User: How does this 88-residue minibinder sit on its target, an Immunity protein 52 domain-containing protein from Hymenobacter?

Target: MHTIQFLGAYWYNRPQTLTQCVQQLAAFLVALQQHNAQLYGNWFEKAPSKQAALLKPVQLDYSSVLQVFPKNAGEASLPETSFRVGLWNGARKEQEAIQLSVALGSRETKYFPNNCLIRLRESIAAQAFYAEKANIAELEHLLRRAWQPEWLVLQ

Starting design: MKTEKEKKEEKLEEIFRLIAVELSLAQLAWDTDGIYYPKGEKKYKKRKKIMEELKEALIKILKKVDEPSPEEVIEFLIGFLEGLEEEI

The two are predicted to dock like this:
């Protein structure tokens, strides 16, 4: 029996510099690691292959987290554009991977909000950990503290 | 006391938030799907382009709609996502 498989935190109209977004994401990744190191202790970027991705674990310091942001981050773009980052926790099977996606720093007021998204998939470790409701509540608290979202979705 | 216009605007905001959640699930899939995808960067770039086109199309439609019914918005999104699926 599955508990939760997805959490999303959403907010509108929060323009931020690249530096601010990197600081927020880094702080959030540290908080996730402290919450559960087995689930959230290792993060990896996209790559053309799993082997290539696993060679470059993302460290949680500012400069390492900065490197996962798009190369053209901070260039002139539409006011509605956001800094997009996607990470995964290195699980061998796709169905067991925990995935993190963010869209940060947009002044969008109506259409595509800034967000922080966590997909737990069919991770056995996540199912076991979040079978205890206190652990779900802590994760919600971390999301609210990190992002001050206007709304939160748990599915 | 809220006016009739204000009540309609609140209902539209609620619908837009539901749409935003669905789009964010697509964002998550596109941003993290293919992290170890063996056919690589070309499919990933195509998926990102499709995601941006979806966002632009939704913005254009939502700007033109004065009083959409929830069914009309949902029907449009289904049709758009089906068209997106055919390109993949």
């Amino acid at each position: 029996m599955h508990t939760i498989q997805f959490l999303g935190a959403y907010w509108y109209n929060r323009p931020q510099t690249l530096t601010q977004c990197v600081q927020q994401l880094a702080a959030f990744l540290v908080a996730l690691q402290q919450h559960n190191a087995q689930l959230y202790g290792n993060w990896f970027e996209k790559a053309p292959s799993k082997q290539a991705a696993l060679l470059k674990p993302v460290q949680l310091d500012y400069s390492s987290v900065l490197q996962v942001f798009p190369k053209n981050a901070g260039e002139a773009s539409l006011p509605e554009t956001s800094f997009r980052v996607g990470l995964w926790n290195g699980a061998r099977k796709e169905q067991e991977a925990i995935q993190l996606s963010v869209a940060l720093g947009s002044r969008e007021t109506k259409y595509f909000p800034n967000n922080c998204l966590i997909r737990l998939r069919e991770s056995i470790a996540a199912q076991a950990f979040y079978a205890e409701k206190a652990n779900i509540a802590e994760l919600e608290h971390l999301l609210r503290r990190a992002w001050q979202p206007e709304w939160l979705v748990l599915q | 006391m809220k006016t009739e216009k204000e009540k309609k605007e609140e209902k539209l905001e609620e619908i837009f938030r539901l749409i935003a959640v669905e789009l964010s699930l697509a964002q998550l899939a596109w941003d993290t799907d293919g992290i170890y995808y063996p056919k690589g960067e070309k499919k990933y770039k195509k998926r990102k382009k499709i995601m941006e086109e979806l966002k632009e199309a939704l913005i254009k439609i939502l700007k033109k709609v004065d009083e959409p019914s929830p069914e009309e918005v949902i029907e449009f999104l289904i049709g758009f996502l089906e068209g997106l699926e055919e390109e993949i």

Model: Its first helix lies across the target's strands. Binder V21, S24, L25 and L28 meet a patch formed by target F6, Y10 and L117, while binder D31 pairs with target K46 and R84. Further along, binder I35 touches target W88, and binder Y36 reaches target K50 and E94. All structures and binding outcomes here are computed, not measured.

User: Binder T32 packs against target G86 and Q99, hydrogen-bonding to the latter, and binder D33 grazes target E94 and Q99. If we introduce T32S/D33A, should we expect improvement?

Model: Yes, improvement is expected, making this the best design so far. The pose shifts, S32 hydrogen-bonds to target E94 and R121, and A33 has no stable contact. Removing an acid near target E94 may relieve repulsion, but the two replacements' effects can't be separated.

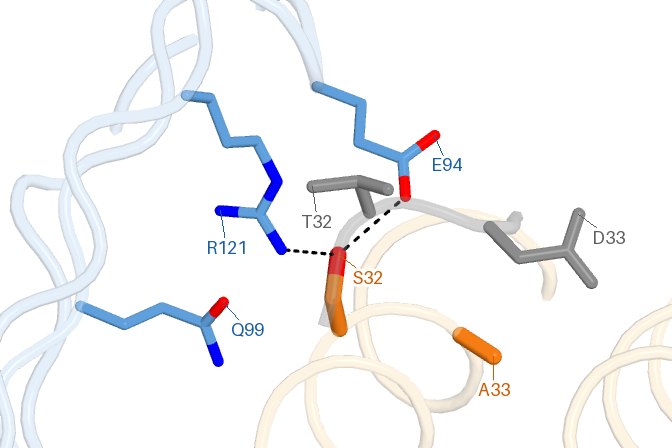
T32S/D33A near target E94, Q99 and R121, with the old binder overlaid on the new pose, old side chains gray, new ones orange and target residues blue. Here and below, any dashes link polar atoms that lie close in one sampled model; some don't hold up in repeat predictions, and the text doesn't count them.

User: Binder L28 rests on target F6, Q99, L117 and R119. After L28V, is binding more or less avid?

Model: Far less avid, the prediction says. Valine keeps target Q99 and R119 but loses F6, L117 and a backbone hydrogen bond to Q99. It is probably too short to fill this hydrophobic patch.

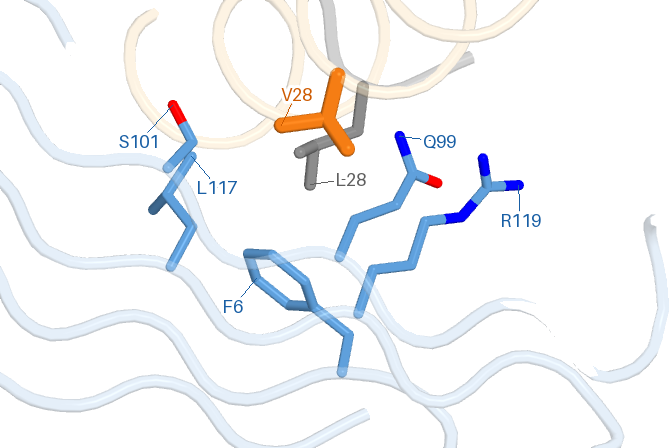
L28V with target F6, Q99, S101, L117 and R119.

User: Binder K43, in the second helix, has no lasting target contact. Summarise the consequence of K43R.

Model: Enhanced binding is predicted, and K43R joins the best design so far. Arginine hydrogen-bonds to the backbone of target P48, plausibly because it reaches further and offers more donors than lysine.

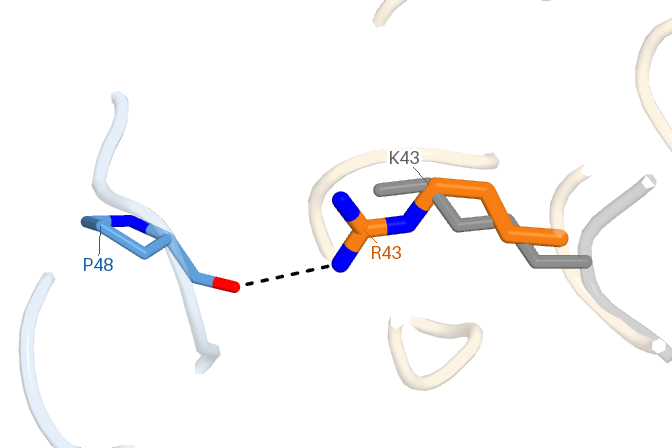
K43R beside target P48.

User: Binder A29, in the first helix, just brushes target R121. Should we expect A29E to help?

Model: No, expect a decline. Glutamate forms salt bridges with target R119 and R121, so the contacts don't explain the result. The cost of stripping water from the charges might offset the pairing.

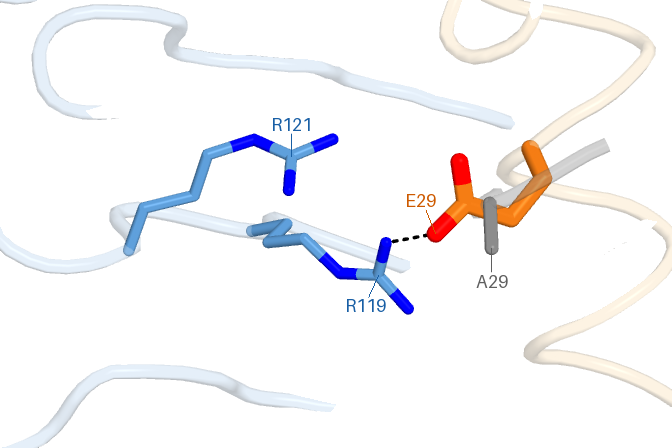
A29E with target R119 and R121.

User: Binder G34 skims target A47 and P48, and binder L62 now has no steady partner. Does G34V/L62V bind more or less avidly?

Model: Less avidly, in the model. V34 packs against target P48 and V62 against target Y111, but the pose moves. Hydrogen bonds from binder Q27 to target S101 and from binder R43 to target P48 disappear, perhaps outweighing the gains. Neither replacement can be singled out.

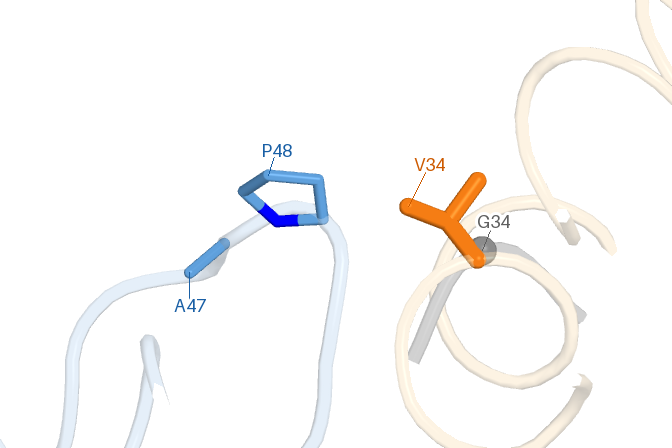
G34V beside target A47 and P48.

User: Binder L25 lies on target F6 and R119. Binder Y36 nestles among target K50, W88, A91, K93, E94 and A97, hydrogen-bonding to the A91 backbone. What is the consequence of L25K/Y36D?

Model: Greatly reduced binding is predicted. In a shifted pose, K25 retains target F6 and hydrogen-bonds to target Q155. D36 pairs with target R121 but sits near the like-charged E94 and gives up most of the ring's contacts. I suspect that lost packing, though both positions change at once.

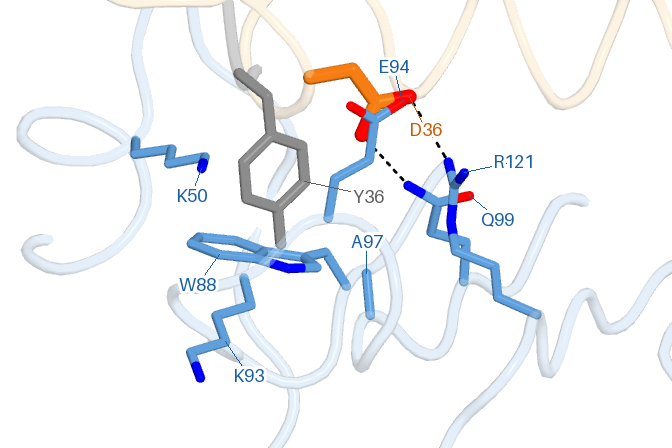
Y36D with target K50, W88, K93, E94, A97, Q99 and R121.

User: Neither binder E13 nor M51 holds a target contact. Would E13I/M51Y be expected to improve things?

Model: No, expect no meaningful change. Neither new side chain engages the target. The pose shifts, and the contacts gained and lost elsewhere apparently balance.

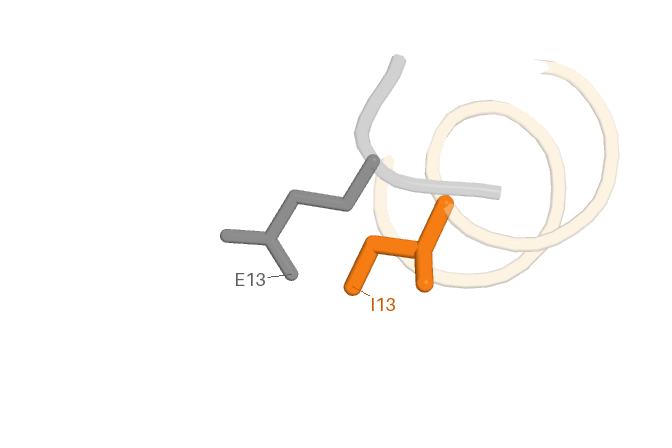
E13I, with no target residue close enough to draw.

User: Take binder G34, at the edge of target A47 and P48, and Y36, in its pocket by target W88. Is G34V/Y36D more or less avid?

Model: Much less avid, by prediction. V34 only grazes the same pair. D36 forms a salt bridge with target K50 but again lies near target E94, and binder R43 loses its hydrogen bond. A charge pair seems a poor substitute for the ring, although V34 may contribute too.

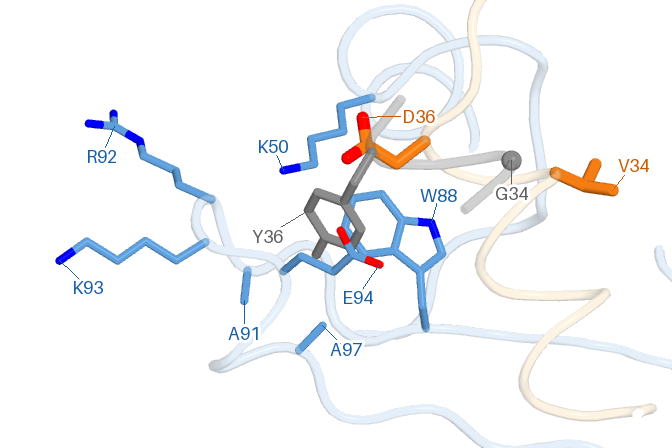
Y36D/G34V with target K50, W88, A91, R92, K93, E94 and A97.

User: Binder R17 leans on target W151, and binder D31 has a salt bridge to target K46. Summarise R17Y/D31E.

Model: Reduced binding is predicted. Y17 still packs against target W151, whereas E31 loses the salt bridge and only brushes target Q99 and S101. The longer acid may be misplaced for pairing, but this mutant doesn't isolate it.

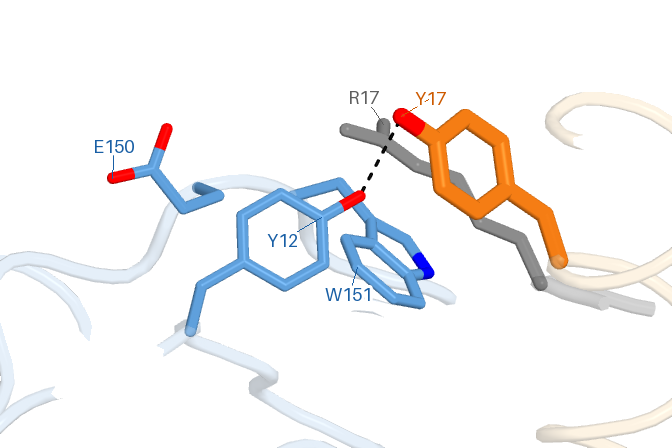
R17Y with target Y12, E150 and W151.

User: Back to binder L25, on target F6 and R119. Should we expect improvement from L25K alone?

Model: No, expect about the same binding. Lysine's carbon chain keeps target F6, and a hydrogen bond to target Q155 may make up for losing R119. This points to Y36D as the cause of the large predicted drop with L25K/Y36D.

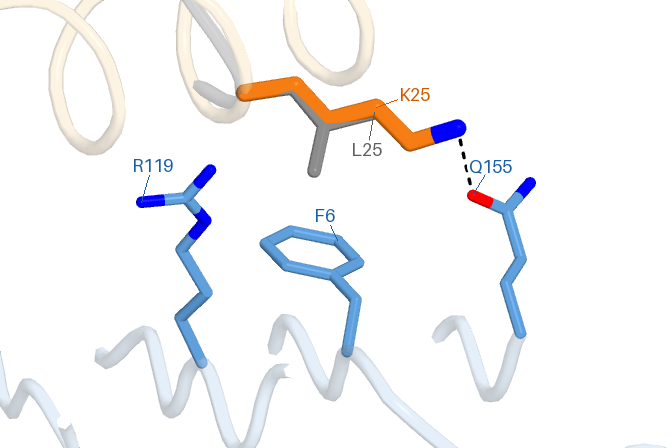
L25K with target F6, R119 and Q155.

User: With binder L25 on that same pair, and binder I35 against target K50 and W88, is L25A/I35V more or less avid?

Model: Less avid, the model suggests. A25 touches only target F6. V35 keeps both partners and adds a backbone hydrogen bond with target K50, but binder Q27 and S32 lose hydrogen bonds to target S101 and R121, respectively. Two smaller side chains may loosen the fit, with each one's share unknown.

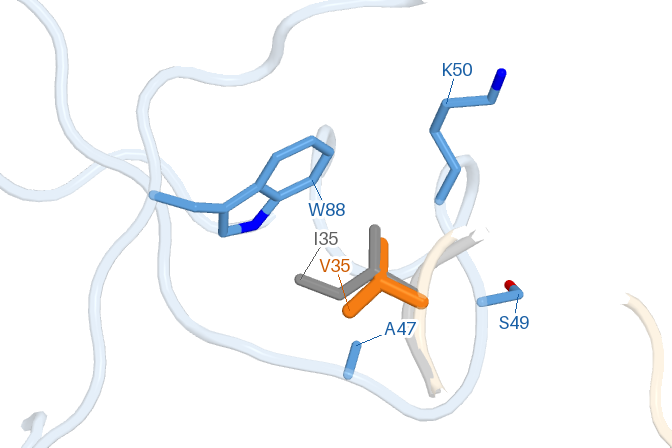
I35V with target A47, S49, K50 and W88.

User: Binder S24 hydrogen-bonds to target Y10 and touches L117, while binder Y37, in a loop, is in slight contact with target E94. What follows from S24V/Y37W?

Model: Greatly reduced binding is predicted, and no reliable pose emerges, so there are no new contacts to read. Valine lacks serine's hydroxyl and could crowd the site, but the bulkier tryptophan could also be responsible.

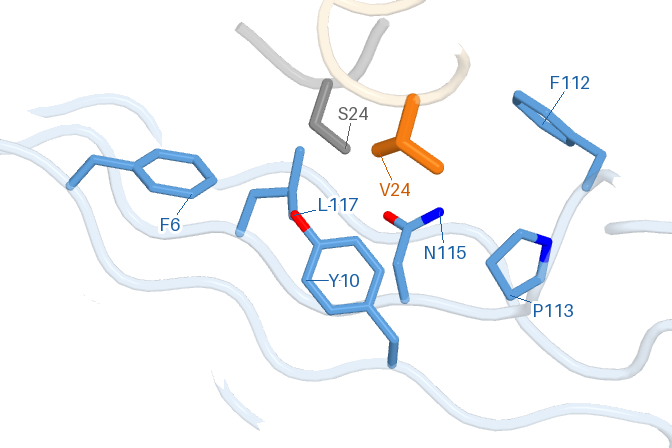
S24V with target F6, Y10, F112, P113, N115 and L117.

User: Binder F16 sits on target Y111, and binder A20 on target P113 and W151. Should F16I/A20L improve the binder?

Model: No, expect little difference. I16 leaves target Y111 and barely reaches Y12, while L20 keeps alanine's partners. Either both positions tolerate other hydrophobic residues or their effects cancel.

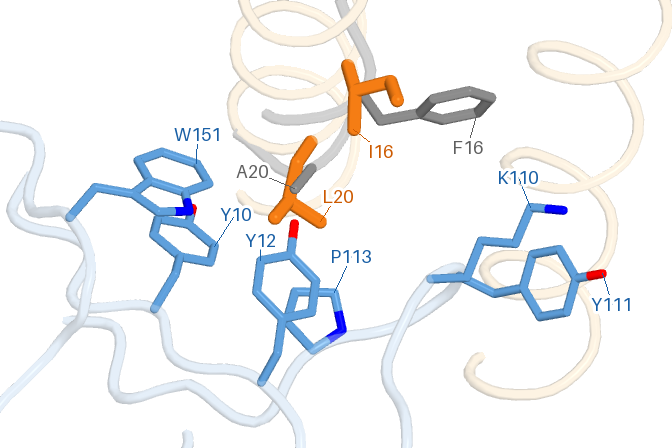
A20L/F16I with target Y10, Y12, K110, Y111, P113 and W151.

User: Binder A29 lightly touches target R121, as binder G34 does target A47 and P48. After A29E/G34V, is binding more or less avid?

Model: More avid, according to the prediction, so this becomes the best design so far. E29 bridges target R119 and R121 despite the nearby acid E94, and V34 packs against target P48. Binder I19 and L77 also gain target Y111, and binder F76 gains target F112.

A29E alone is unfavorable on the same background, so adding V34 reverses the result. Since the other G34V mutants also decline, the benefit may depend on the combination, perhaps through better seating of the helix. G34V is never tried alone.

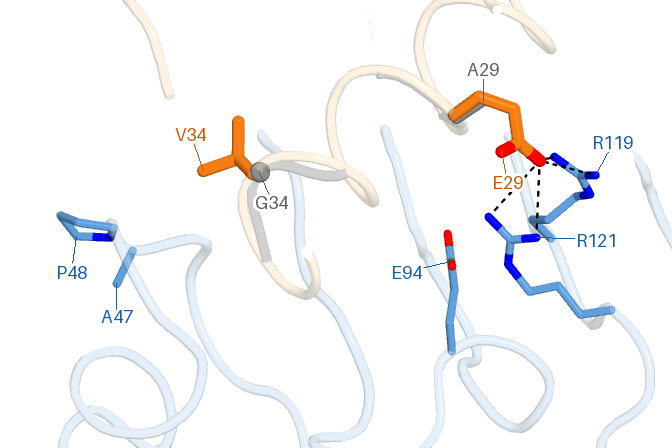
A29E/G34V with target A47, P48, E94, R119 and R121.

User: Binder Y36 still occupies the pocket by target K50, W88 and A91, and binder E41 has no regular contact. Summarise Y36D/E41K.

Model: Sharply reduced binding is predicted. D36 only skims target P48, S49 and K50, and K41 finds no partner. The pose shifts, taking binder A20 and V21 off target W151. As in the other Y36D mutants, the missing ring is the likely cause.

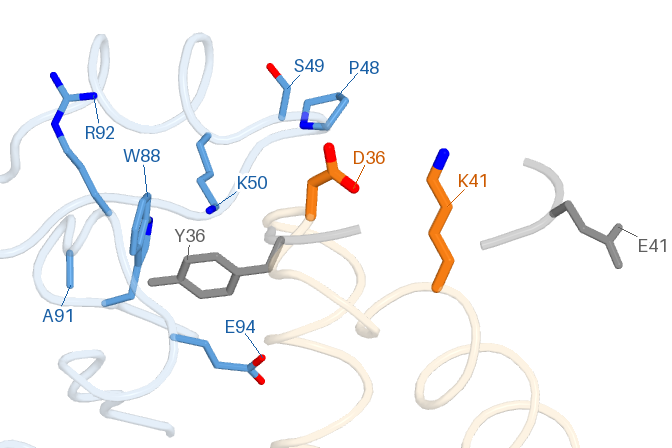
Y36D/E41K with target P48, S49, K50, W88, A91, R92 and E94.

User: Which design comes out best overall?

Model: The one carrying A29E/T32S/D33A/G34V/K43R. It is predicted to bind far better than the start, with a confidently modelled interface.

Final design: MKTEKEKKEEKLEEIFRLIAVELSLAQLEWDSAVIYYPKGEKRYKKRKKIMEELKEALIKILKKVDEPSPEEVIEFLIGFLEGLEEEI

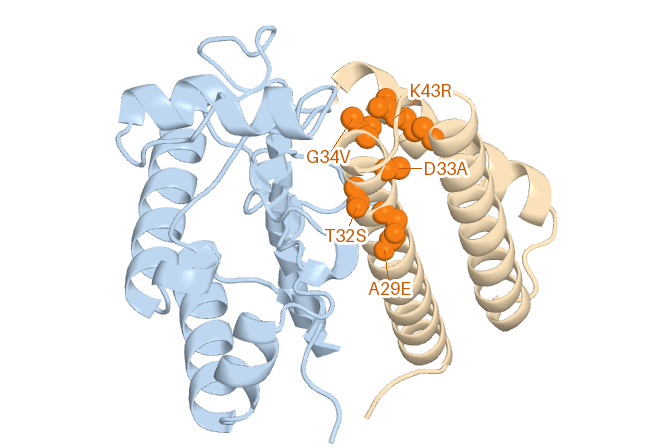
The whole final complex, with the target pale blue, the binder pale orange and side chains that differ from the start as orange spheres.

User: What does this target want from a binder?

Model: The predictions favor leucine at binder position 28, reaching target F6 and L117, and tyrosine at 36, filling the pocket by target W88. Binder F76, L77 and F80 add hydrophobic cover around target Y111 and F112, though they are never varied.

Among polar contacts, the predictions favor arginine at binder 43 for the target P48 backbone, serine at 32 together with alanine at 33, and glutamate at 29 when valine at 34 accompanies it. Keeping binder S24 for target Y10 and D31 for target K46 looks prudent, though the evidence comes from paired replacements. Binder position 25 accepts leucine or lysine.

The predictions argue against shortening binder L28, putting aspartate at 36, or trimming 25 and 35 together. A new salt bridge is not enough by itself to expect tighter binding.